The target is a uracil-DNA glycosylase-like domain-containing protein from Enterococcus.

Target sequence: MKITVRDELATYIQENYSEECNELLEYLPAHQLNTQSIKAIMLNEIAAPTPEDDFYSDQELSYYMETTVQLFEEAGFPIKRVEELLNAGIYITNVVKTPSVSGKIQPADIDHYLPLLQRELSLFPDAKVWMLMGDVARKAVNRISKQETNKNALPATSTYKLRHQENYFKEIRLLPAYIMTGKNLKIEKSKRVMSAEEISKMLQIIKE

Starting nanobody binder, numbered sequentially along the chain: EVQLVESGGGLVQAGGSLRLSCVASGITVEDSILAWYRQPPGNERDWVATIFNELPLYADSVKGRFTVSRDNAKNTLYLQMNSLEPEDTATYYCWDVLKKIWGQGTLVTVSS

Modelled complex:
């Protein structure tokens, strides 16, 4: 089914997030995409401080995409724009849908956006893998898993240990990864290598 | 054992064309993510093109001039190179993205 994610979620946002509606819509992609072609979801922790810095900015290369592009290149799968990710069947989004006022993500921020995130994720029923970029993404998936199955999908441990395990939410492979984005985030060389390895695993899973 | 064997390199005049082949064994090109890289003399390897499922991706320097493709029946990756320029002179390598395996390379020399 061909959709625009922004349009698909607009009514739900207007009804359930009315005070934030305009801001939320600016962060959502306006690209037309086939929901059945999305085989992987990359889940980042929080929206960039402005929509221009986030993944679906109309800028040629947003701040969030700069590091993502570098890591895909290091994984041996060079891309230049978010449209190329979408065309490869990779959808990218945030758990916390607007920037934090305090600069720190609270559990309540996750809970506030979880219903919207669940609705967004449900748009892609053929996704084989969710890459969870950071602890906030893992916490969000565990909340979803607990609601739907009465069990957490992931143990409470470090990304370093989790990346060597095969974890699932239902039939979806979960890939814990380090945060790969951020205008103000620098990725250390060892974390860049591990992030590129997780991208390679994601590509292997979705290769048909 | 996995092997990637490139062929089709040679000497060609500027403006000319060449078709490179990468024959795979021990893997299936259909189930693989395969790419072309090139190493100009005295330089590092540069990415040229990748094929992922049916999606071709190209470096800006070759877009519109080069076409990557595969033939699943022959288990072969191709690079069709048109409008060749002297700066395209390099050893061209086939690369398996997931298994991290290089071929031995094939030399392309573009004369002016």
């Amino acid at each position: 089914m061909k959709i625009t994610v922004r349009d698909e979620l607009a009514t739900y946002i207007q009804e359930n997030y009315s005070e934030e509606c305009n801001e939320l819509l600016e962060y959502l992609p306006a690209h037309q995409l086939n929901t059945q072609s999305i085989k992987a979801i990359m889940l980042n922790e929080i929206a960039a401080p402005t929509p221009e810095d986030d993944f679906y900015s109309d800028q040629e290369l947003s701040y969030y995409m700069e590091t993502t592009v570098q890591l895909f290149e290091e994984a041996g799968f060079p891309i230049k724009r978010v449209e190329e990710l979408l065309n490869a069947g990779i959808y990218i989004t945030n758990v916390v849908k607007t920037p934090s006022v305090s600069g720190k993500i609270q559990p309540a921020d996750i809970d506030h956006y979880l219903p919207l995130l669940q609705r967004e994720l449900s748009l892609f029923p053929d996704a084989k893998v969710w890459m969870l970029m950071g602890d906030v993404a893992r916490k969000a998936v565990n909340r979803i898993s607990k609601q739907e199955t009465n069990k957490n999908a992931l143990p409470a441990t470090s990304t370093y240990k989790l990346r060597h395990q095969e974890n699932y939410f239902k039939e979806i492979r979960l890939l814990p990864a380090y945060i790969m984005t951020g205008k103000n985030l620098k990725i250390e060389k060892s974390k860049r290598v591990m992030s590129a390895e997780e991208i390679s695993k994601m590509l292997q899973i979705i290769k048909e | 054992e996995v092997q990637l064997v490139e062929s089709g390199g040679g000497l060609v005049q500027a403006g000319g064309s060449l078709r490179l082949s990468c024959v795979a064994s021990g893997i299936t090109v259909e189930d693989s993510i395969l790419a072309w890289y090139r190493q100009p003399p005295g330089n590092e390897r540069d990415w040229v093109a990748t094929i992922f499922n049916e999606l071709p991706l190209y470096a800006d320097s070759v877009k519109g001039r080069f076409t990557v493709s595969r033939d699943n029946a022959k288990n072969t990756l191709y690079l069709q190179m048109n409008s060749l320029e002297p700066e395209d002179t390099a050893t061209y390598y086939c690369w398996d993205v997931l298994k991290k395996i290089w071929g031995q390379g094939t030399l392309v020399t573009v004369s002016s």

All structures and binding effects here are computed predictions, not measurements.

## Variant 1: Asp31, Leu57 and Leu98

The binder gets phenylalanine in place of Asp31, valine in place of Leu57 and isoleucine in place of Leu98. Helpful, harmful or neutral?

Result: Very harmful to predicted binding. In the starting design, our first reference, Leu57 rests against target Phe77 and Glu84, Leu98 meets target Gln204, and Asp31 grazes target Lys207. The variant cannot be placed reliably, and no single swap can be blamed.

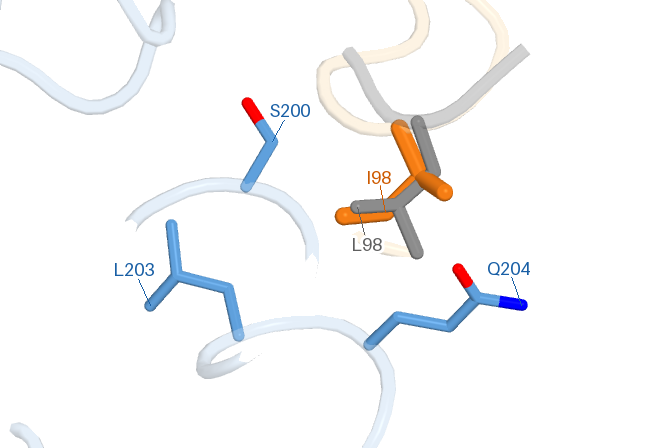
Isoleucine (orange) in place of binder Leu98 (gray), with target Ser200, Leu203 and Gln204 (blue). Each close-up shows one of several predicted models, with close polar atoms joined by dashes; only those that persist from model to model count as bonds in the text.

## Variant 2: Asp31, Ile33 and Val97

Is binding preserved with tyrosines in place of binder Asp31, Ile33 and Val97?

Result: No, it is predicted to fall sharply. In the reference, Ile33 touches target Phe77 and Lys207, and Val97 lies against target Gly76. Large rings may not fit there, though no dependable complex emerges to check.

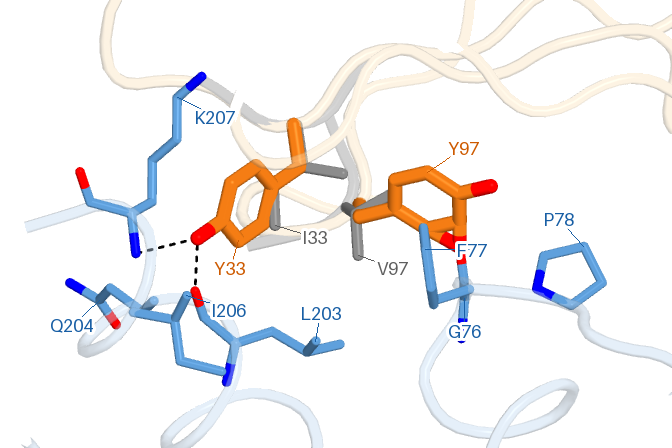
Tyrosines in place of binder Ile33 and Val97, near target Gly76, Phe77 and Lys207.

## Variant 3: Asp31

Is tyrosine in place of binder Asp31, alone, likely to strengthen binding?

Result: No, weaker binding is expected. Either residue only brushes target Lys207, so the contacts don't explain the drop. Losing a negative charge near that lysine may matter.

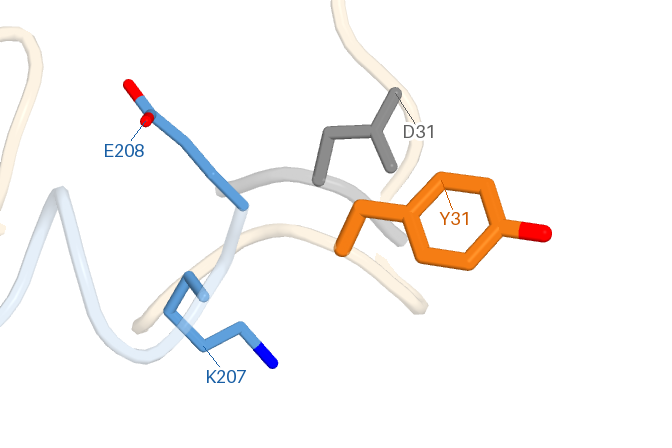
Tyrosine in place of binder Asp31, near target Lys207 and Glu208.

## Variant 4: Phe52 and Leu55

Could tyrosine in place of binder Phe52, with valine in place of Leu55, weaken the interaction?

Result: Yes, a large loss is predicted, with no trustworthy binding geometry. In the reference, Leu55 meets target Asn87 and Ala88, while Phe52 nestles among target Phe77, Ala88, Leu203, Ile206 and Lys207. That mostly greasy patch may suit a hydroxyl poorly, but neither swap is isolated.

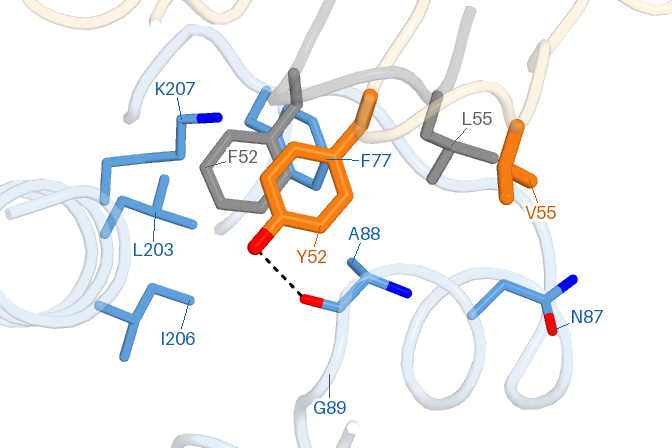
Tyrosine and valine in place of binder Phe52 and Leu55, near target Phe77, Asn87 and Ala88.

## Variant 5: Phe52

Is binding lower or higher with leucine in place of binder Phe52?

Result: Much lower, by prediction, and the binder's placement becomes uncertain. Leucine is still hydrophobic, but its shorter, branched side chain may not span the patch between target Phe77 and Ile206.

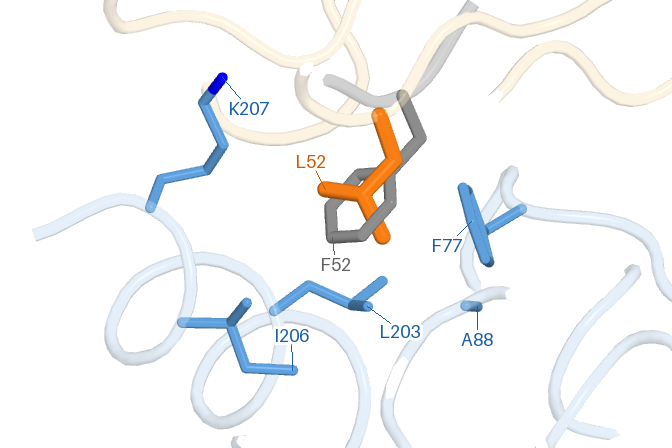
Leucine in place of binder Phe52, near target Phe77, Leu203 and Ile206.

## Variant 6: Phe52 again

Is methionine in place of binder Phe52 worth it?

Result: Probably, as a gain in binding is predicted. This CDR2 residue loses target Ala88 but keeps Phe77, Leu203, Ile206 and Lys207. Binder Leu57 also reaches target Ile79, and binder Leu98 reaches target Leu203. A flexible, unbranched chain may fit better than a ring or leucine's fork. This becomes the reference.

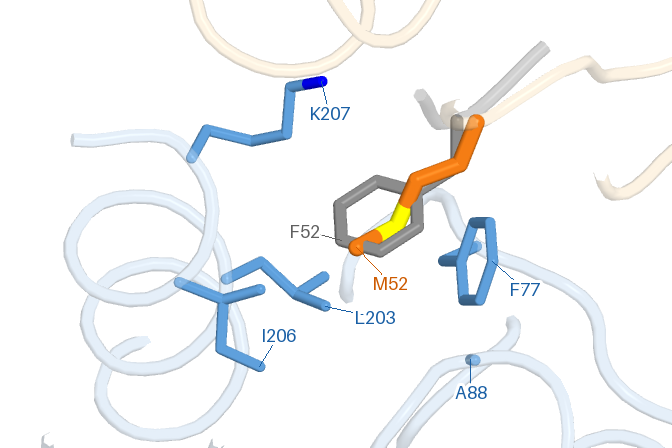
Methionine in place of binder Phe52, near target Phe77, Leu203 and Ile206.

## Variant 7: Met52 and Leu55

Do phenylalanines in place of binder Met52 and Leu55 help, hurt or change nothing?

Result: They hurt predicted binding. Position 52 trades target Leu203 for Ala88, position 55 keeps only target Asn87, and binder Leu57 leaves target Ile79. Rigid rings may settle less comfortably here.

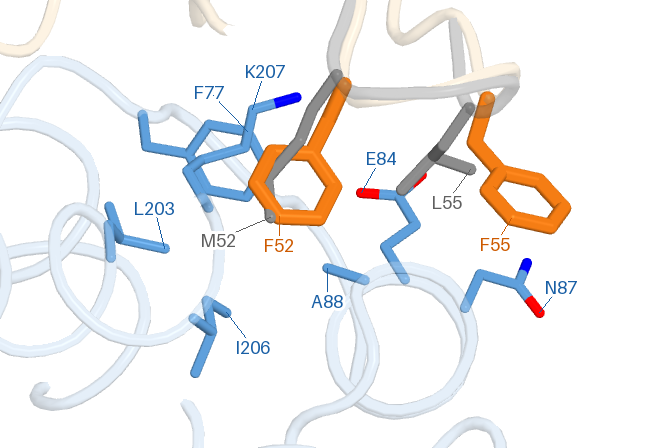
Phenylalanines in place of binder Met52 and Leu55, near target Phe77, Asn87 and Ala88.

## Variant 8: Thr50

Does binding hold up with tryptophan in place of binder Thr50?

Result: No, modelled binding drops steeply. The small threonine sits against target Phe77, where a double ring probably lacks room, although there is no reliable structure to confirm it.

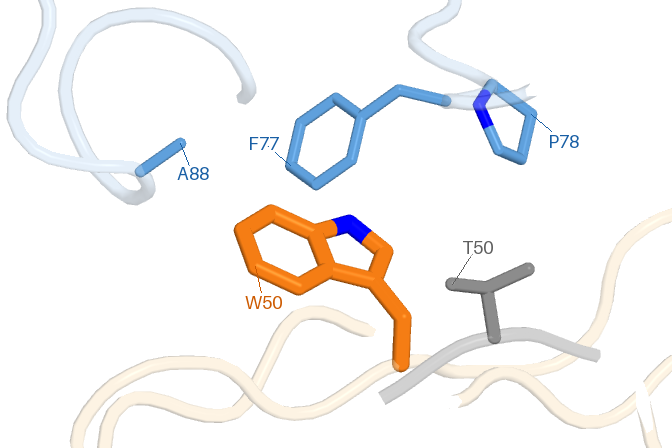
Tryptophan in place of binder Thr50, near target Phe77, Pro78 and Ala88.

## Variant 9: Thr50 and Tyr58

Are leucine in place of binder Thr50 and threonine in place of Tyr58 likely to strengthen binding?

Result: No, they are predicted to weaken it. Leu50 adds target Pro78, and binder Lys100 hydrogen-bonds to target Ala75's backbone. But position 58 loses its backbone hydrogen bond to target Lys80, and binder Leu55 and Leu57 lose packing, including on target Phe77. The losses apparently outweigh the gains.

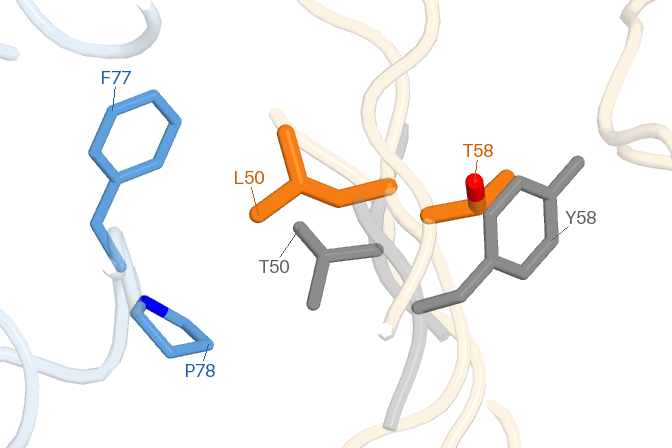
Leucine and threonine in place of binder Thr50 and Tyr58, near target Phe77 and Pro78.

## Variant 10: Glu30

Could aspartate in place of binder Glu30 weaken the interaction?

Result: Unlikely; predicted binding stays similar. The swap keeps the charge and the backbone hydrogen bond to target Lys207. Binder Leu57 gains target Pro78, while binder Tyr58 loses its bond to target Lys80. The reference stands.

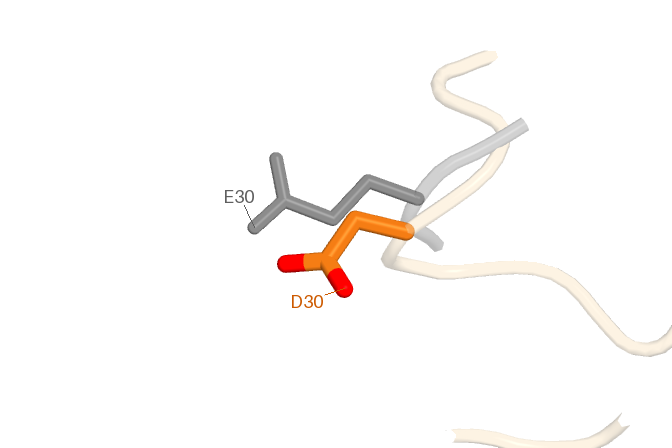
Aspartate in place of binder Glu30, with no target residue close enough to draw.

## Variant 11: Ser32, Asn53 and Trp95

Is binding lower or higher with alanine in place of binder Ser32, aspartate in place of Asn53 and phenylalanine in place of Trp95?

Result: Higher, by prediction. Position 53's hydrogen bond to target Lys207 becomes a salt bridge. Position 32 still only skims that lysine, and 95 makes no lasting target contact. Charge pairing is a plausible explanation, but it is not isolated. All three swaps enter the reference.

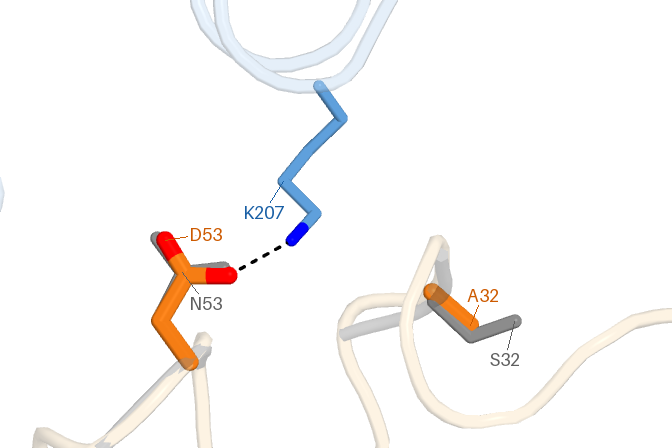
Aspartate and alanine in place of binder Asn53 and Ser32, near target Lys207.

## Variant 12: Glu30 again

On this reference, is aspartate in place of binder Glu30 worth it?

Result: Not for binding; little change is expected. The hydrogen bond to target Lys207 persists, presumably because it uses the backbone and is indifferent to side-chain length. Glu30 stays.

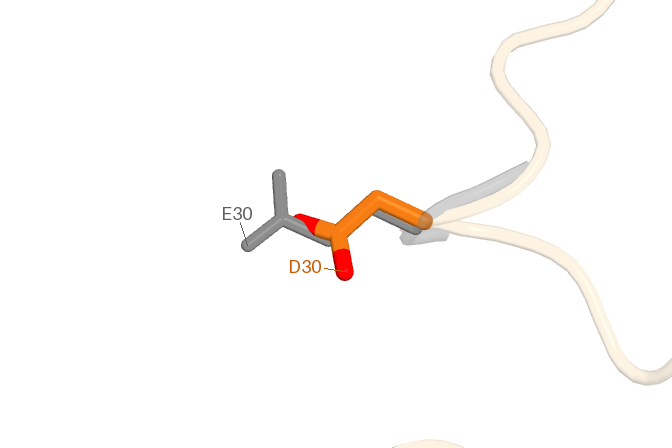
Aspartate in place of binder Glu30, with no target residue in drawing range.

## Variant 13: Asp31 and Leu98

How would you rate glycine in place of binder Asp31 plus isoleucine in place of Leu98: helpful, harmful or neutral?

Result: Harmful to computed binding. Position 98, in CDR3, keeps target Leu203 and Gln204 but loses Lys207, while position 31 stays peripheral. Altered branching, lost charge or a floppier loop could each contribute.

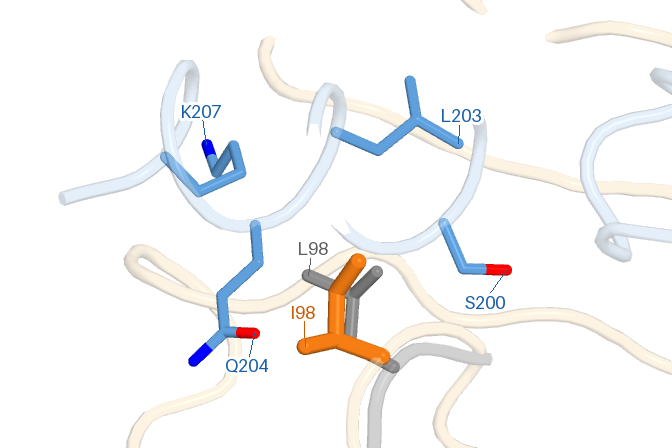
Isoleucine in place of binder Leu98, near target Leu203, Gln204 and Lys207.

## Variant 14: Leu57

Is binding preserved with tyrosine in place of binder Leu57?

Result: No, a large reduction is predicted. Tyrosine keeps target Phe77 and Glu84, adds Ala88, and hydrogen-bonds to the target backbone at Asn87 and Ala88. Yet binder Ile33 loses target Phe77, and binder Leu55 loses target Ala88. The ring may win its contacts by displacing other parts of the binder.

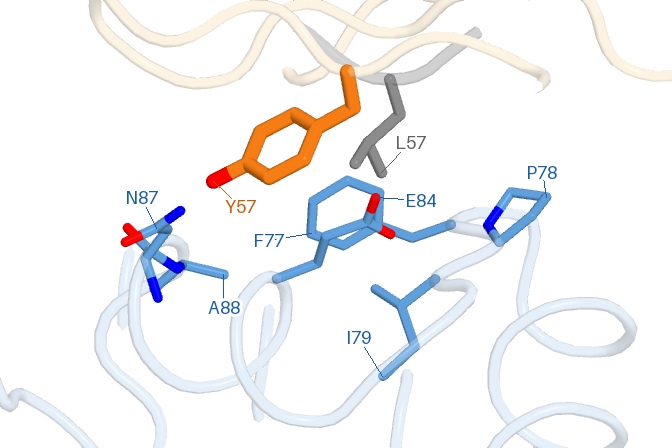
Tyrosine in place of binder Leu57, near target Phe77, Glu84, Asn87 and Ala88.

## Variant 15: Ile33

Is methionine in place of binder Ile33 likely to strengthen binding?

Result: No, predicted binding is far weaker, with no convincing complex. Ile33, in CDR1, presses against target Phe77, Leu203 and Lys207. Its compact, branched shape may provide support that flexible methionine cannot.

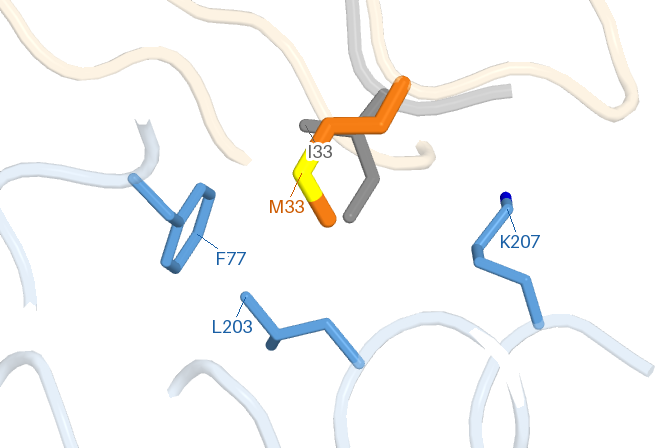
Methionine in place of binder Ile33, near target Phe77, Leu203 and Lys207.

## Variant 16: Leu55, Ala59 and Leu98

Could histidine in place of binder Leu55, aspartate in place of Ala59 and glutamine in place of Leu98 weaken the interaction?

Result: Yes, a severe loss is expected. In the reference, Leu55 covers target Asn87 and Ala88, Leu98 lies along the target helix around Gln204, and Ala59 hardly reaches target Lys80. Polar replacements may spoil the leucines' packing, but the new contacts are unresolved.

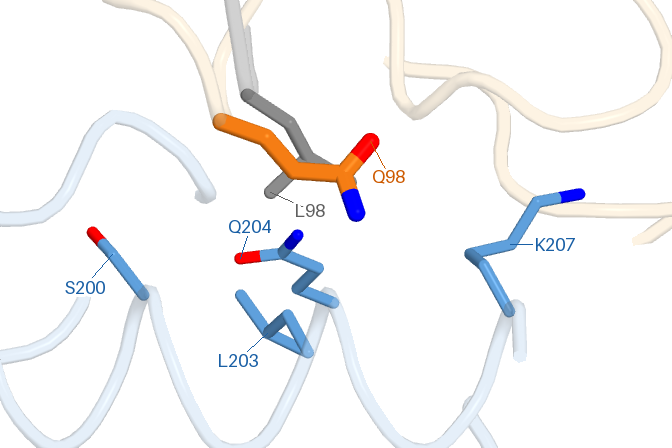
Glutamine in place of binder Leu98, near target Leu203, Gln204 and Lys207.

## Variant 17: Asp53 and Leu57

Is binding lower or higher with glycine in place of binder Asp53 and phenylalanine in place of Leu57?

Result: Far lower, as modelled. The salt bridge to target Lys207 disappears. Phe57 trades target Glu84 for Asn87 and Ala88, which binder Leu55 loses, and binder Met52 leaves target Lys207. A new salt bridge between binder Asp60 and target Arg81 apparently cannot compensate.

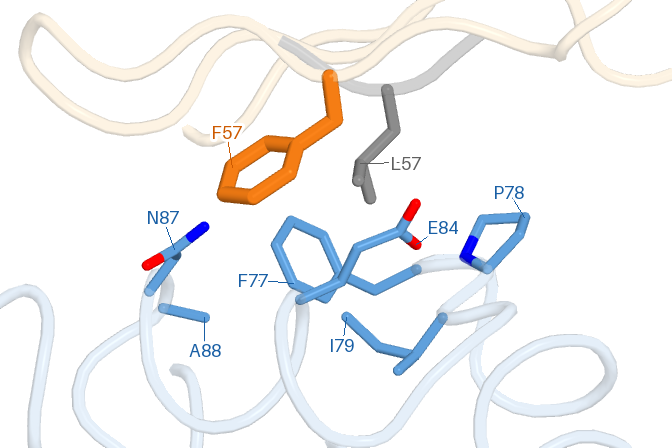
Phenylalanine in place of binder Leu57, near target Phe77, Asn87 and Ala88.

## Variant 18: Leu55 and Pro56

Are valine in place of binder Leu55 and leucine in place of Pro56 worth it?

Result: Probably; stronger binding is predicted. Val55 keeps only target Ala88, and position 56 still has no stable target contact. Binder Leu57 gains target Pro78, while binder Glu30 loses its bond to target Lys207. The contacts don't clearly explain the gain, though CDR2 may relax without proline. Both swaps are kept.

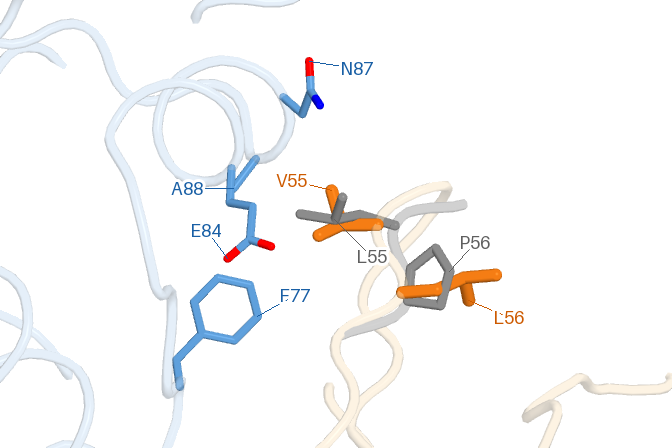
Valine and leucine in place of binder Leu55 and Pro56, near target Glu84, Asn87 and Ala88.

## What this target wants

Variant 18 is the best design, with a confidently modelled interface and far better predicted binding than the start. It carries Ala32, Met52, Asp53, Val55, Leu56 and Phe95.

Final sequence: EVQLVESGGGLVQAGGSLRLSCVASGITVEDAILAWYRQPPGNERDWVATIMDEVLLYADSVKGRFTVSRDNAKNTLYLQMNSLEPEDTATYYCFDVLKKIWGQGTLVTVSS

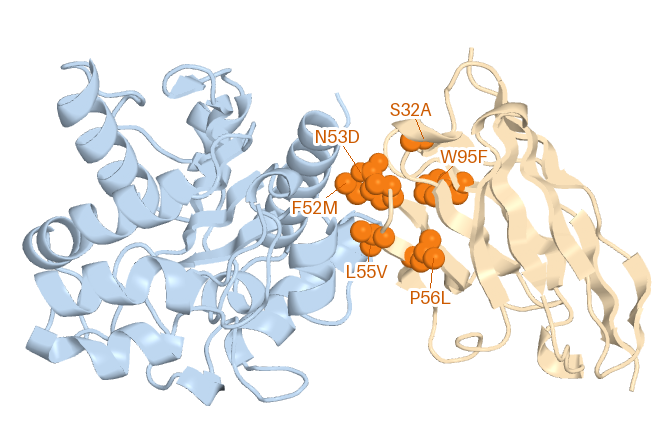
The final complex, with the target pale blue, the binder pale orange and changed side chains as orange spheres.

The predictions favor modestly sized, mostly hydrophobic side chains around target Phe77: binder Ile33, Thr50, Met52 and Leu57. Shape appears to matter as much as greasiness, since methionine is favored at 52 and strongly disfavored at 33. Around this core, binder Trp47 meets target Pro78, Val55 meets target Ala88, Val97 meets target Gly76, and Leu98 meets target Leu203 and Gln204.

They also favor designs with binder Asp53 opposite target Lys207, and with Val55 beside Leu56, though these swaps arrive in groups. Either acidic residue serves at binder position 30.

The predictions argue against bulky rings at binder positions 50 and 57, leucine at 52 and tyrosine at 31, and against adding contacts at the expense of the packing around target Phe77.